# Substitutions in a minibinder against flagellar protein FliS

The target was the bacterial flagellar protein FliS.

Target sequence: MNGYQKYKENSIYSMSGPELLLLLYEEAIRRLSKAEYALEDKEYGMFEDSLLRTSRIVRYLIDILDMQQPISRDLRRIYQYLIYDISRIKAGREREKEEIGRVRRILSELKDAFDQASLKVKDTHVVQNRGILG

Starting binder sequence: GLSEEEIRELFREFDRKFDEAIRNAKSPEERRRYERIFDRFRRFIETASPRELAALAFLLKLRRDDDGGSGDLERMADHLEVILDLLERLRRRR

A model of the two together, with the target as the first chain:
């Protein structure tokens, strides 16, 4: 008997790719906030680890871009700038504190834009997007 | 999405690539990092629900196919770490 397997099968098909991508943005934003708090507390190990993990998430987002979409070149440039800016923040620490908020705001705006595209798809049709913006 | 056989083939591909990455590690620190990530990957699969396996396979499939080379193996490890960090956090929220 395997009622657990039947439940698992339904759960697999209920989570969409766009939802998983939104969670990556949320994770990046969460780690930037953690880096900001760590910097305020002068916990530089946690500060640097949180920034490293943010950069890894952004690099993943670059690497999964569908470069056949016209918007993807612009997104790649934005992501590459964010990675560069995160490196500056790591090196500058308190001198670059305000840049943490700026990076977080840019990621939040990208997340909101992606979420709006996903919400519109849910309202009319179910369409899987492979890029960040559909 | 992916069929059960496609998921199994994907995981076999990653097992093979991690074996290669460990063999070709350029430092003891790099080898230990790859070993830790590989151990996390195998443990996640061994304990994963079908939903977790589907999410893992989806996120791995979004990556472009690698062309090989040591830089590609390091990037693969970074990608897997990002994916496992996310999925393990989601597991803990339950």
């Amino acid at each position: 008997m395997n009622g657990y397997q039947k439940y698992k099968e339904n759960s697999i098909y209920s989570m969409s790719g766009p939802e998983l991508l939104l969670l990556l943005y949320e994770e990046a934003i969460r780690r930037l906030s953690k880096a900001e708090y760590a910097l305020e507390d002068k916990e530089y190990g946690m500060f640097e680890d949180s920034l490293l993990r943010t950069s890894r998430i952004v690099r993943y987002l670059i690497d999964i871009l569908d470069m056949q979409q016209p918007i993807s070149r612009d997104l790649r440039r934005i992501y590459q700038y964010l990675i560069y800016d995160i490196s500056r923040i790591k090196a500058g620490r308190e001198r670059e504190k305000e840049e943490i908020g700026r990076v977080r705001r840019i990621l939040s705006e990208l997340k909101d834009a992606f979420d709006q595209a996903s919400l519109k798809v849910k309202d009319t049709h179910v369409v899987q997007n492979r890029g960040i913006l559909g | 999405g992916l069929s059960e056989e496609e998921i199994r083939e994907l995981f076999r591909e990653f097992d093979r690539k991690f074996d290669e990455a460990i063999r070709n590690a350029k430092s003891p620190e790099e080898r230990r990092r790859y070993e830790r990530i590989f151990d996390r990957f195998r443990r996640f699969i061994e304990t994963a629900s079908p939903r977790e396996l589907a999410a893992l396979a989806f996120l791995l499939k979004l990556r472009r196919d690698d062309d090989g080379g040591s830089g590609d193996l390091e990037r693969m490890a970074d990608h897997l770490e990002v994916i496992l960090d996310l999925l393990e956090r989601l597991r803990r929220r339950r």

All structures and changes in binding described here came from prediction, not from measurement.

Round 1. The starting design served as the first template. L86P replaced binder Leu86, which lay in helix 4 against target Leu23 and Leu24. The substitution was predicted to impair binding and was not kept. The binder adopted a different pose, in which Pro86 reached only Leu23. Proline offers less hydrophobic surface than leucine and lacks the backbone amide hydrogen that a helix needs, so both lost packing and helix distortion may have contributed.

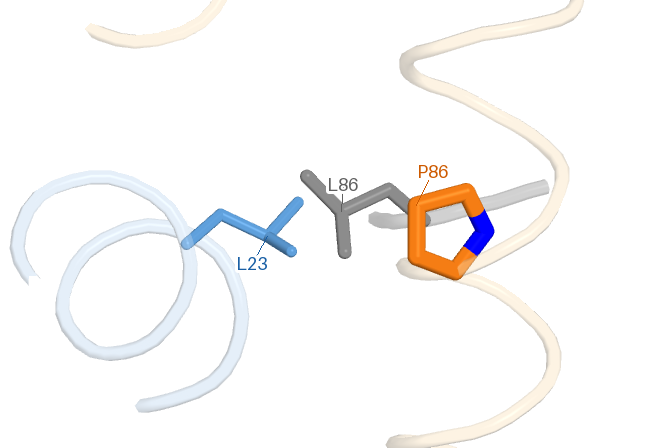
L86P beside target Leu23, with the old side chain in gray, the new one in orange and the target residue in blue. Here and below, any dashes link polar atoms that lie close in one sampled model; the text goes by what most predictions agree on, which may be fewer bonds.

Round 2. Binder Glu81, in helix 4, formed a salt bridge with target Arg56, and E81N exchanged it for a shorter, neutral amide. The variant was expected to be a much weaker binder, leaving the template unchanged. It could not be placed reliably on the target. Target Arg53, Arg56 and Arg59 make this surface strongly basic, and the negative charge was probably needed to complement it.

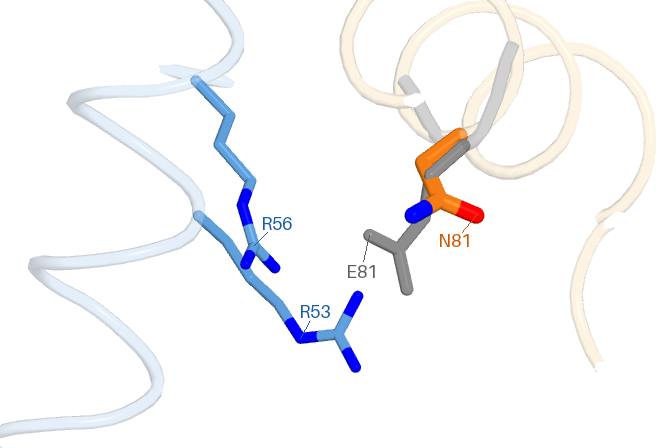
E81N shown with target Arg53 and Arg56.

Round 3. R75E reversed the charge of binder Arg75, a helix 4 residue paired with target Asp63. The result was a far poorer predicted binder and was set aside. No dependable model of the complex emerged. A glutamate here would presumably have turned a salt bridge into repulsion between two carboxylates.

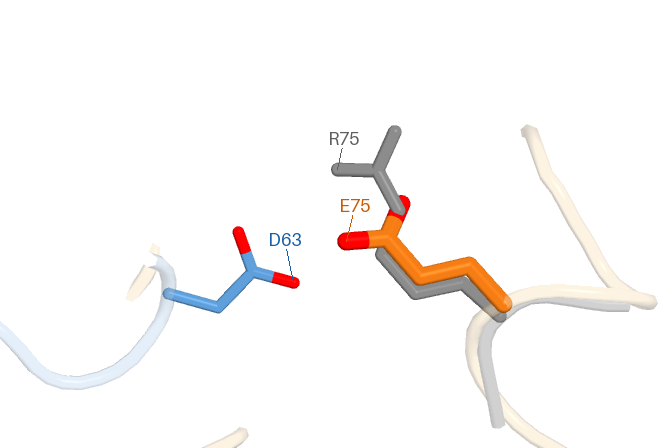
R75E shown with target Asp63.

Round 4. In helix 3, R63L put leucine in place of binder Arg63, which only grazed target Tyr60 and Ile64. This was predicted to improve binding, and the variant became the template. The pose shifted, and Leu63 rested against Tyr60. A compact nonpolar side chain probably suited the aromatic ring and its hydrophobic surroundings better than a long, flexible, charged one.

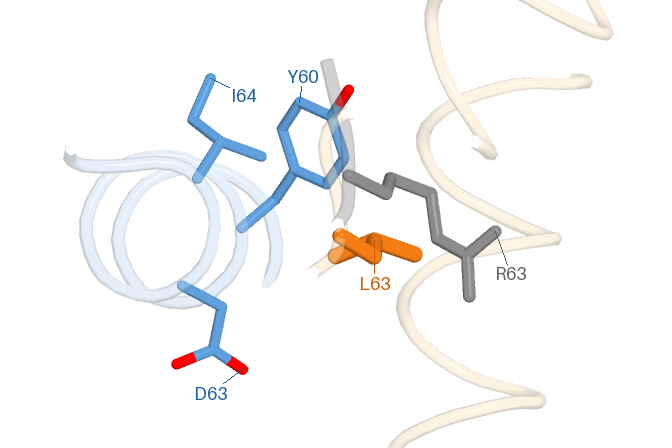
R63L with target Tyr60, Asp63 and Ile64.

Round 5. E52W introduced tryptophan at binder Glu52, a helix 3 residue with no consistent target contact. Binding was predicted to be greatly diminished, and the template was retained. The variant had no well-defined position on the target, and the contacts did not explain the loss. The bulky indole may have crowded the nearby target segment, or the glutamate may have helped to stabilize the start of its own helix.

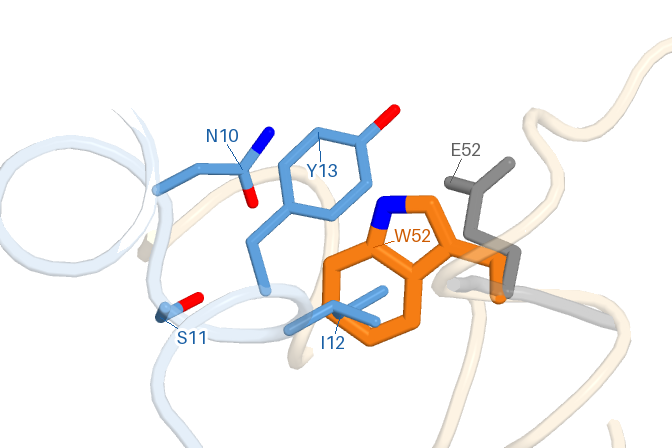
E52W with target Asn10, Ser11, Ile12 and Tyr13.

Round 6. Binder Asp67, in the loop between helices 3 and 4, made marginal contact with target Asp63, and D67Q replaced it with glutamine. The variant was a better predicted binder and was carried forward, giving the template R63L/D67Q. Gln67 still only brushed Asp63, but the pose shifted and binder Arg75 came to lie against target Arg59. Removing a negative charge near a target carboxylate likely eased repulsion.

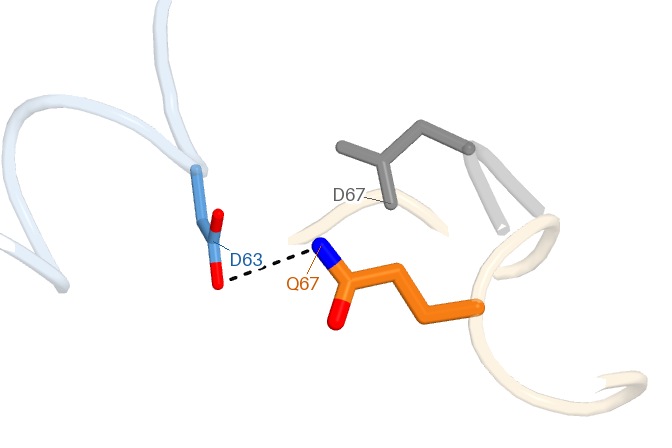
D67Q shown with target Asp63.

Round 7. L86Y placed tyrosine at binder Leu86, the helix 4 residue in contact with target Leu23 and Leu24. It was predicted to impair binding severely and was dropped. No reliable binding arrangement was found. The larger ring and its polar hydroxyl may not have fitted against the two leucines. Together with the proline result, this suggested a preference for a medium-sized aliphatic side chain compatible with a helix.

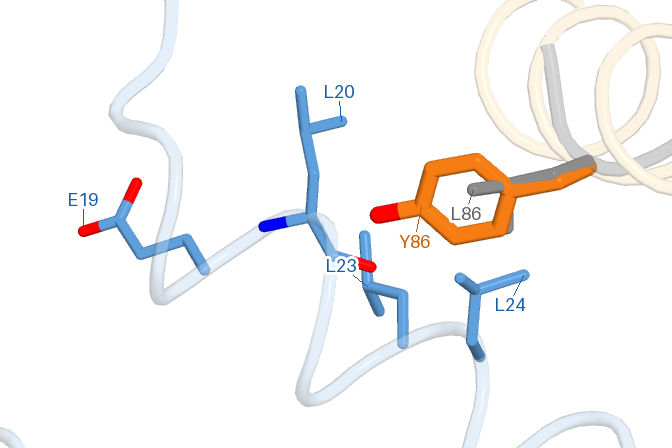
L86Y with target Glu19, Leu20, Leu23 and Leu24.

Round 8. L87D put a carboxylate at binder Leu87, a helix 4 residue that made no lasting contact with the target. A much weaker binder was expected, so leucine stayed. The complex could not be modelled with confidence, and no direct contact accounted for this. Leu87 may have supported the binder's own helix packing, whereas aspartate is a poor helix former and is costly to bury.

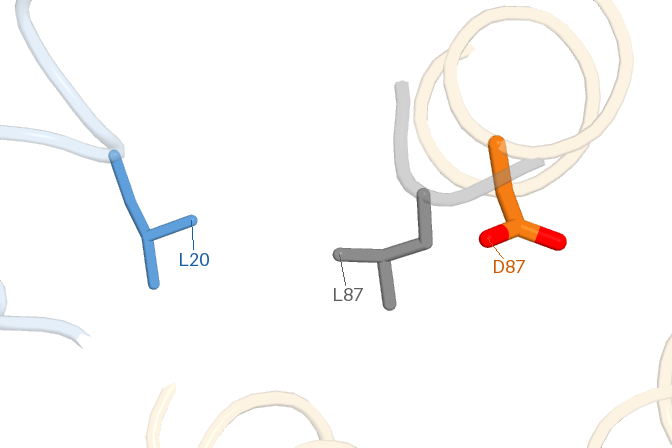
L87D shown with target Leu20.

Round 9. Binder Leu62, in helix 3, lay against target Ile64, and L62K changed it to lysine. Predicted binding was essentially unchanged, and the template stood. Lys62 kept the Ile64 contact in a shifted pose, although binder Leu59 lost its contact with target Leu20. The methylene chain of lysine probably supplied some of the packing that leucine had provided.

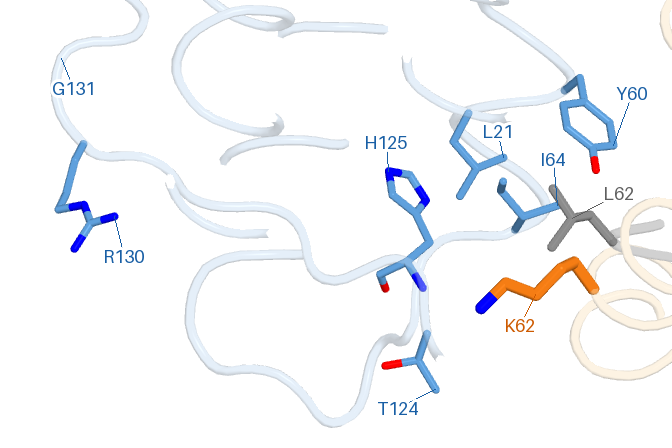
L62K with target residues including Leu21, Tyr60 and Ile64.

Round 10. R51T shortened binder Arg51, which sat early in helix 3 and lightly touched target Ser11, Ser14 and Met15. The variant was a comparable predicted binder and was not adopted. Thr51 had no persistent partner on the target, and binder Leu59 no longer packed against target Tyr60. The arginine's glancing contacts apparently contributed little in this template.

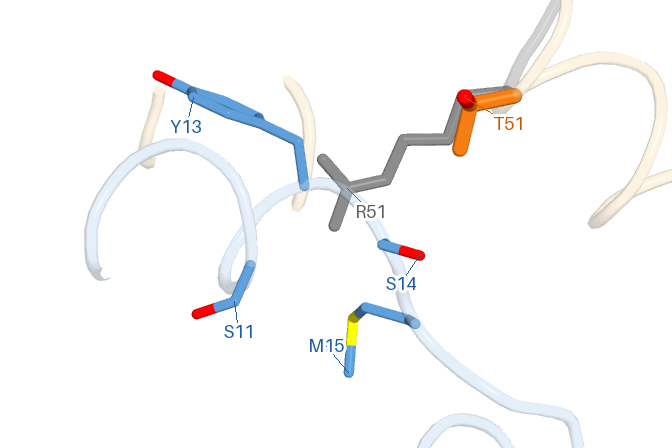
R51T with target Ser11, Tyr13, Ser14 and Met15.

Round 11. H79K replaced binder His79 in helix 4, which nestled against target Arg59, Tyr60 and Asp63 and hydrogen-bonded to Asp63. The substitution was predicted to diminish binding sharply and was discarded. It yielded no trustworthy pose. Although lysine could in principle pair with Asp63, it probably could not reproduce the packing and hydrogen-bond geometry of the flat imidazole, and it would bring positive charge close to Arg59.

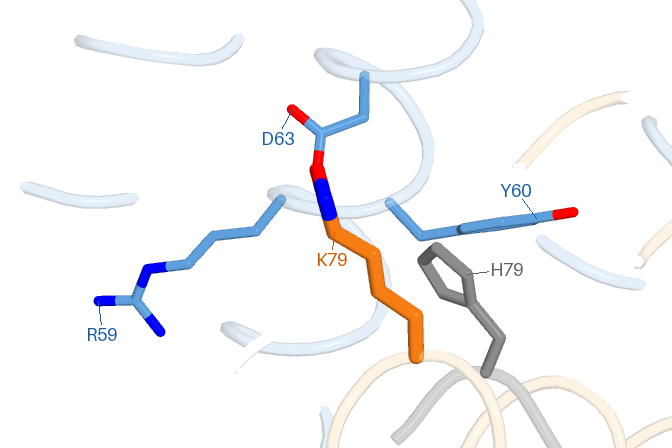
H79K with target Arg59, Tyr60 and Asp63.

Round 12. D66A trimmed binder Asp66, a loop residue without a stable target contact, to alanine. This was predicted to boost binding greatly, and the template became R63L/D66A/D67Q. Ala66 packed against target Ile64, while binder Leu63 gained a contact with target Asp63. A methyl group can approach isoleucine without the cost of stripping water from a carboxylate, which likely let the loop settle onto the target. Less negative charge near Asp63 may also have helped.

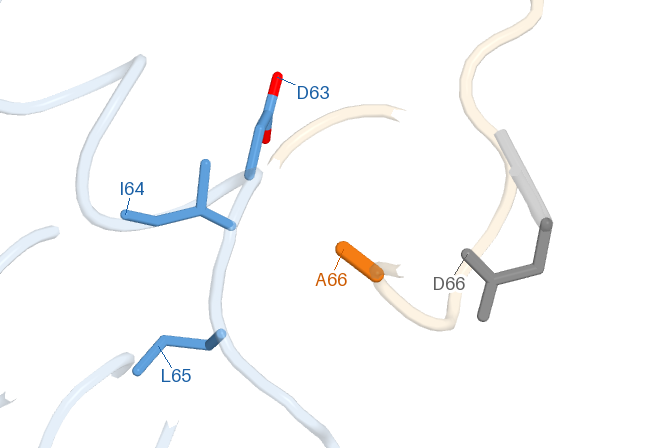
D66A with target Asp63, Ile64 and Leu65.

Round 13. Binder Ala55, in helix 3, contacted target Leu20, and A55I enlarged it to isoleucine. The variant was a far poorer predicted binder and was not pursued. Ile55 still met Leu20, but the pose shifted, with binder Phe58 gaining a contact with target Met15 and binder Leu62 losing one with target Leu21. The branched side chain may have wedged apart surfaces that alanine allowed to sit close together.

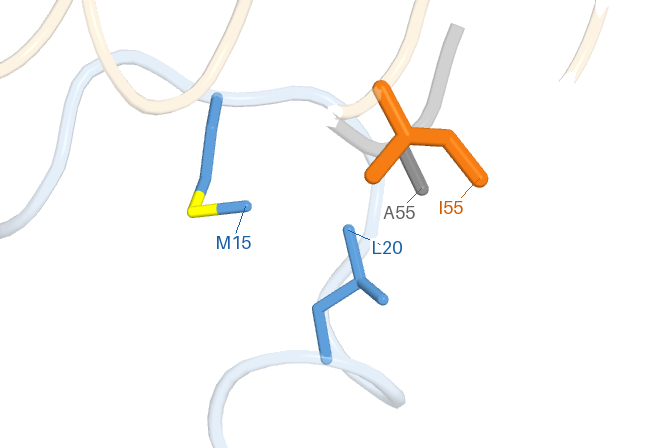
A55I with target Met15 and Leu20.

Round 14. R51I placed isoleucine at binder Arg51 in helix 3, which in the current template hydrogen-bonded to the backbone of target Tyr13. The variant was expected to be a weaker binder, and arginine was retained. Ile51 only skimmed target Ile12, and its side chain could not replace the hydrogen bond. That bond was absent from the template of round 10, which may explain why threonine had been tolerated, although the two replacements also differed in size and polarity.

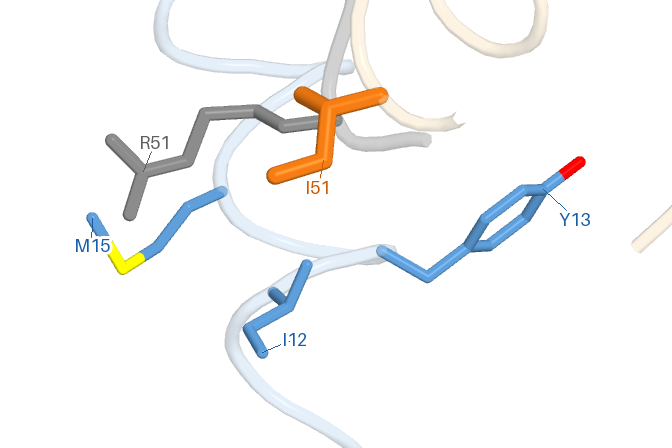
R51I with target Ile12, Tyr13 and Met15.

Round 15. L63Y introduced tyrosine at binder Leu63, which by then contacted target Tyr60, Asp63 and Ile64 from helix 3. Little change in binding was predicted, and the template was kept. Of those three residues, Tyr63 packed only against Asp63, while binder Gln67 gained a hydrogen bond to the Asp63 backbone. The new bond may have offset the lost packing, leaving two quite different uncharged side chains about equally suitable.

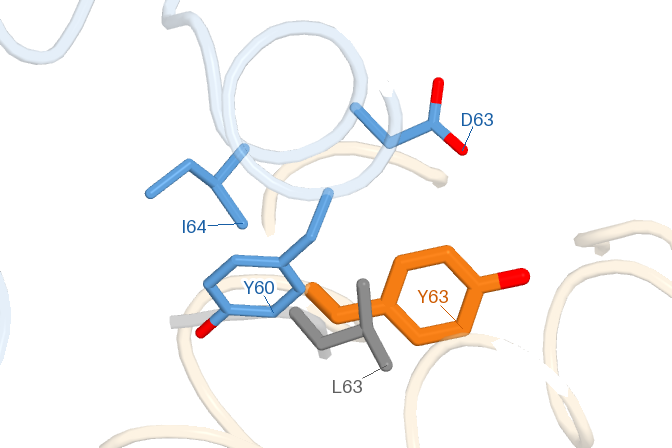
L63Y with target Tyr60, Asp63 and Ile64.

Round 16. L62K was applied to the current template, in which binder Leu62 of helix 3 touched both target Leu21 and Ile64. The variant was expected to bind about as well as the template and did not replace it. Lys62 retained only Ile64, and binder Phe58 exchanged its contact with target Leu20 for one with Leu21. The hydrocarbon part of lysine again seemed sufficient against Ile64, with the phenylalanine perhaps compensating at Leu21.

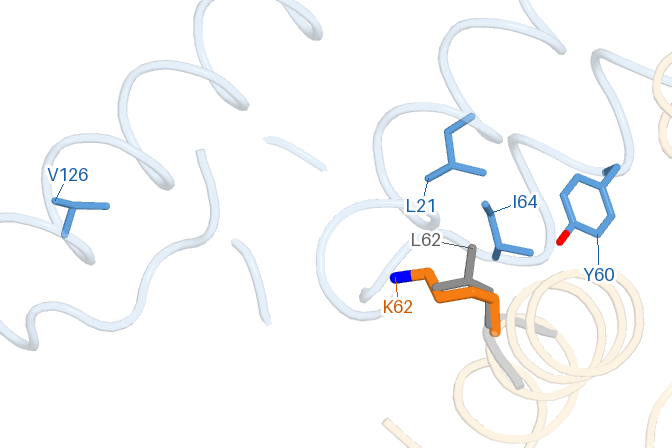
L62K with target Leu21, Tyr60, Ile64 and Val126.

The best design of the series was the template from round 12, R63L/D66A/D67Q. It was a far better predicted binder than the starting design, and its interface was modelled with confidence.

Final binder sequence: GLSEEEIRELFREFDRKFDEAIRNAKSPEERRRYERIFDRFRRFIETASPRELAALAFLLKLLRDAQGGSGDLERMADHLEVILDLLERLRRRR

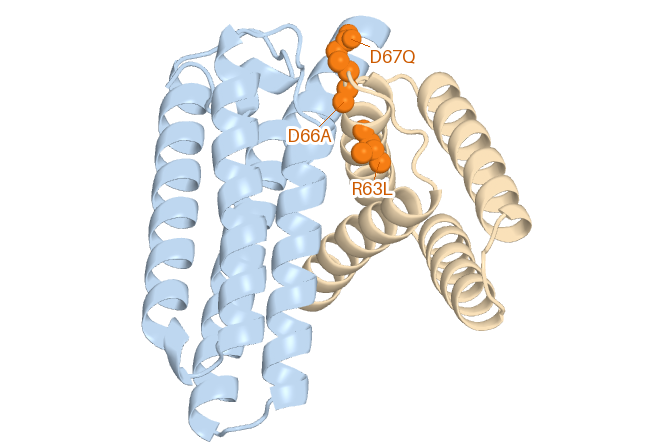
The whole final complex, with the target in pale blue, the binder in pale orange and the side chains of R63L/D66A/D67Q as orange spheres.

Overall, the predictions favored a binder that covered the hydrophobic face of FliS and matched the charges beside it. In binder helix 4, acidic Asp78 and Glu81 paired with target Arg56, and Asp85 with target Arg53, while basic Arg75 and Arg89 paired with target Asp63 and Glu27, respectively. Binder Val82, Ile83 and Leu90 added nonpolar packing. Of these positions only 75 and 81 were varied, and the results supported keeping a base and an acid, respectively. Histidine was preferred at binder position 79, against target Arg59, Tyr60 and Asp63, and leucine at 86, against target Leu23 and Leu24.

In helix 3 and the following loop, the predictions favored a small residue at binder position 55 against target Leu20, with Phe58 and Leu59 packing alongside. Uncharged residues were preferred at binder positions 63, 66 and 67, near target Tyr60, Asp63, Ile64 and Met67. Leucine or tyrosine served at 63, alanine at 66 and glutamine at 67. Binder position 62 accepted leucine or lysine, and arginine was preferred to isoleucine at 51, where it reached the target backbone.

The predictions disfavored acidic binder residues near target Asp63, isoleucine at binder position 55, lysine at 79, and proline or tyrosine at 86. They also disfavored tryptophan at 52 and aspartate at 87, so a position without a regular target contact was not necessarily free to change.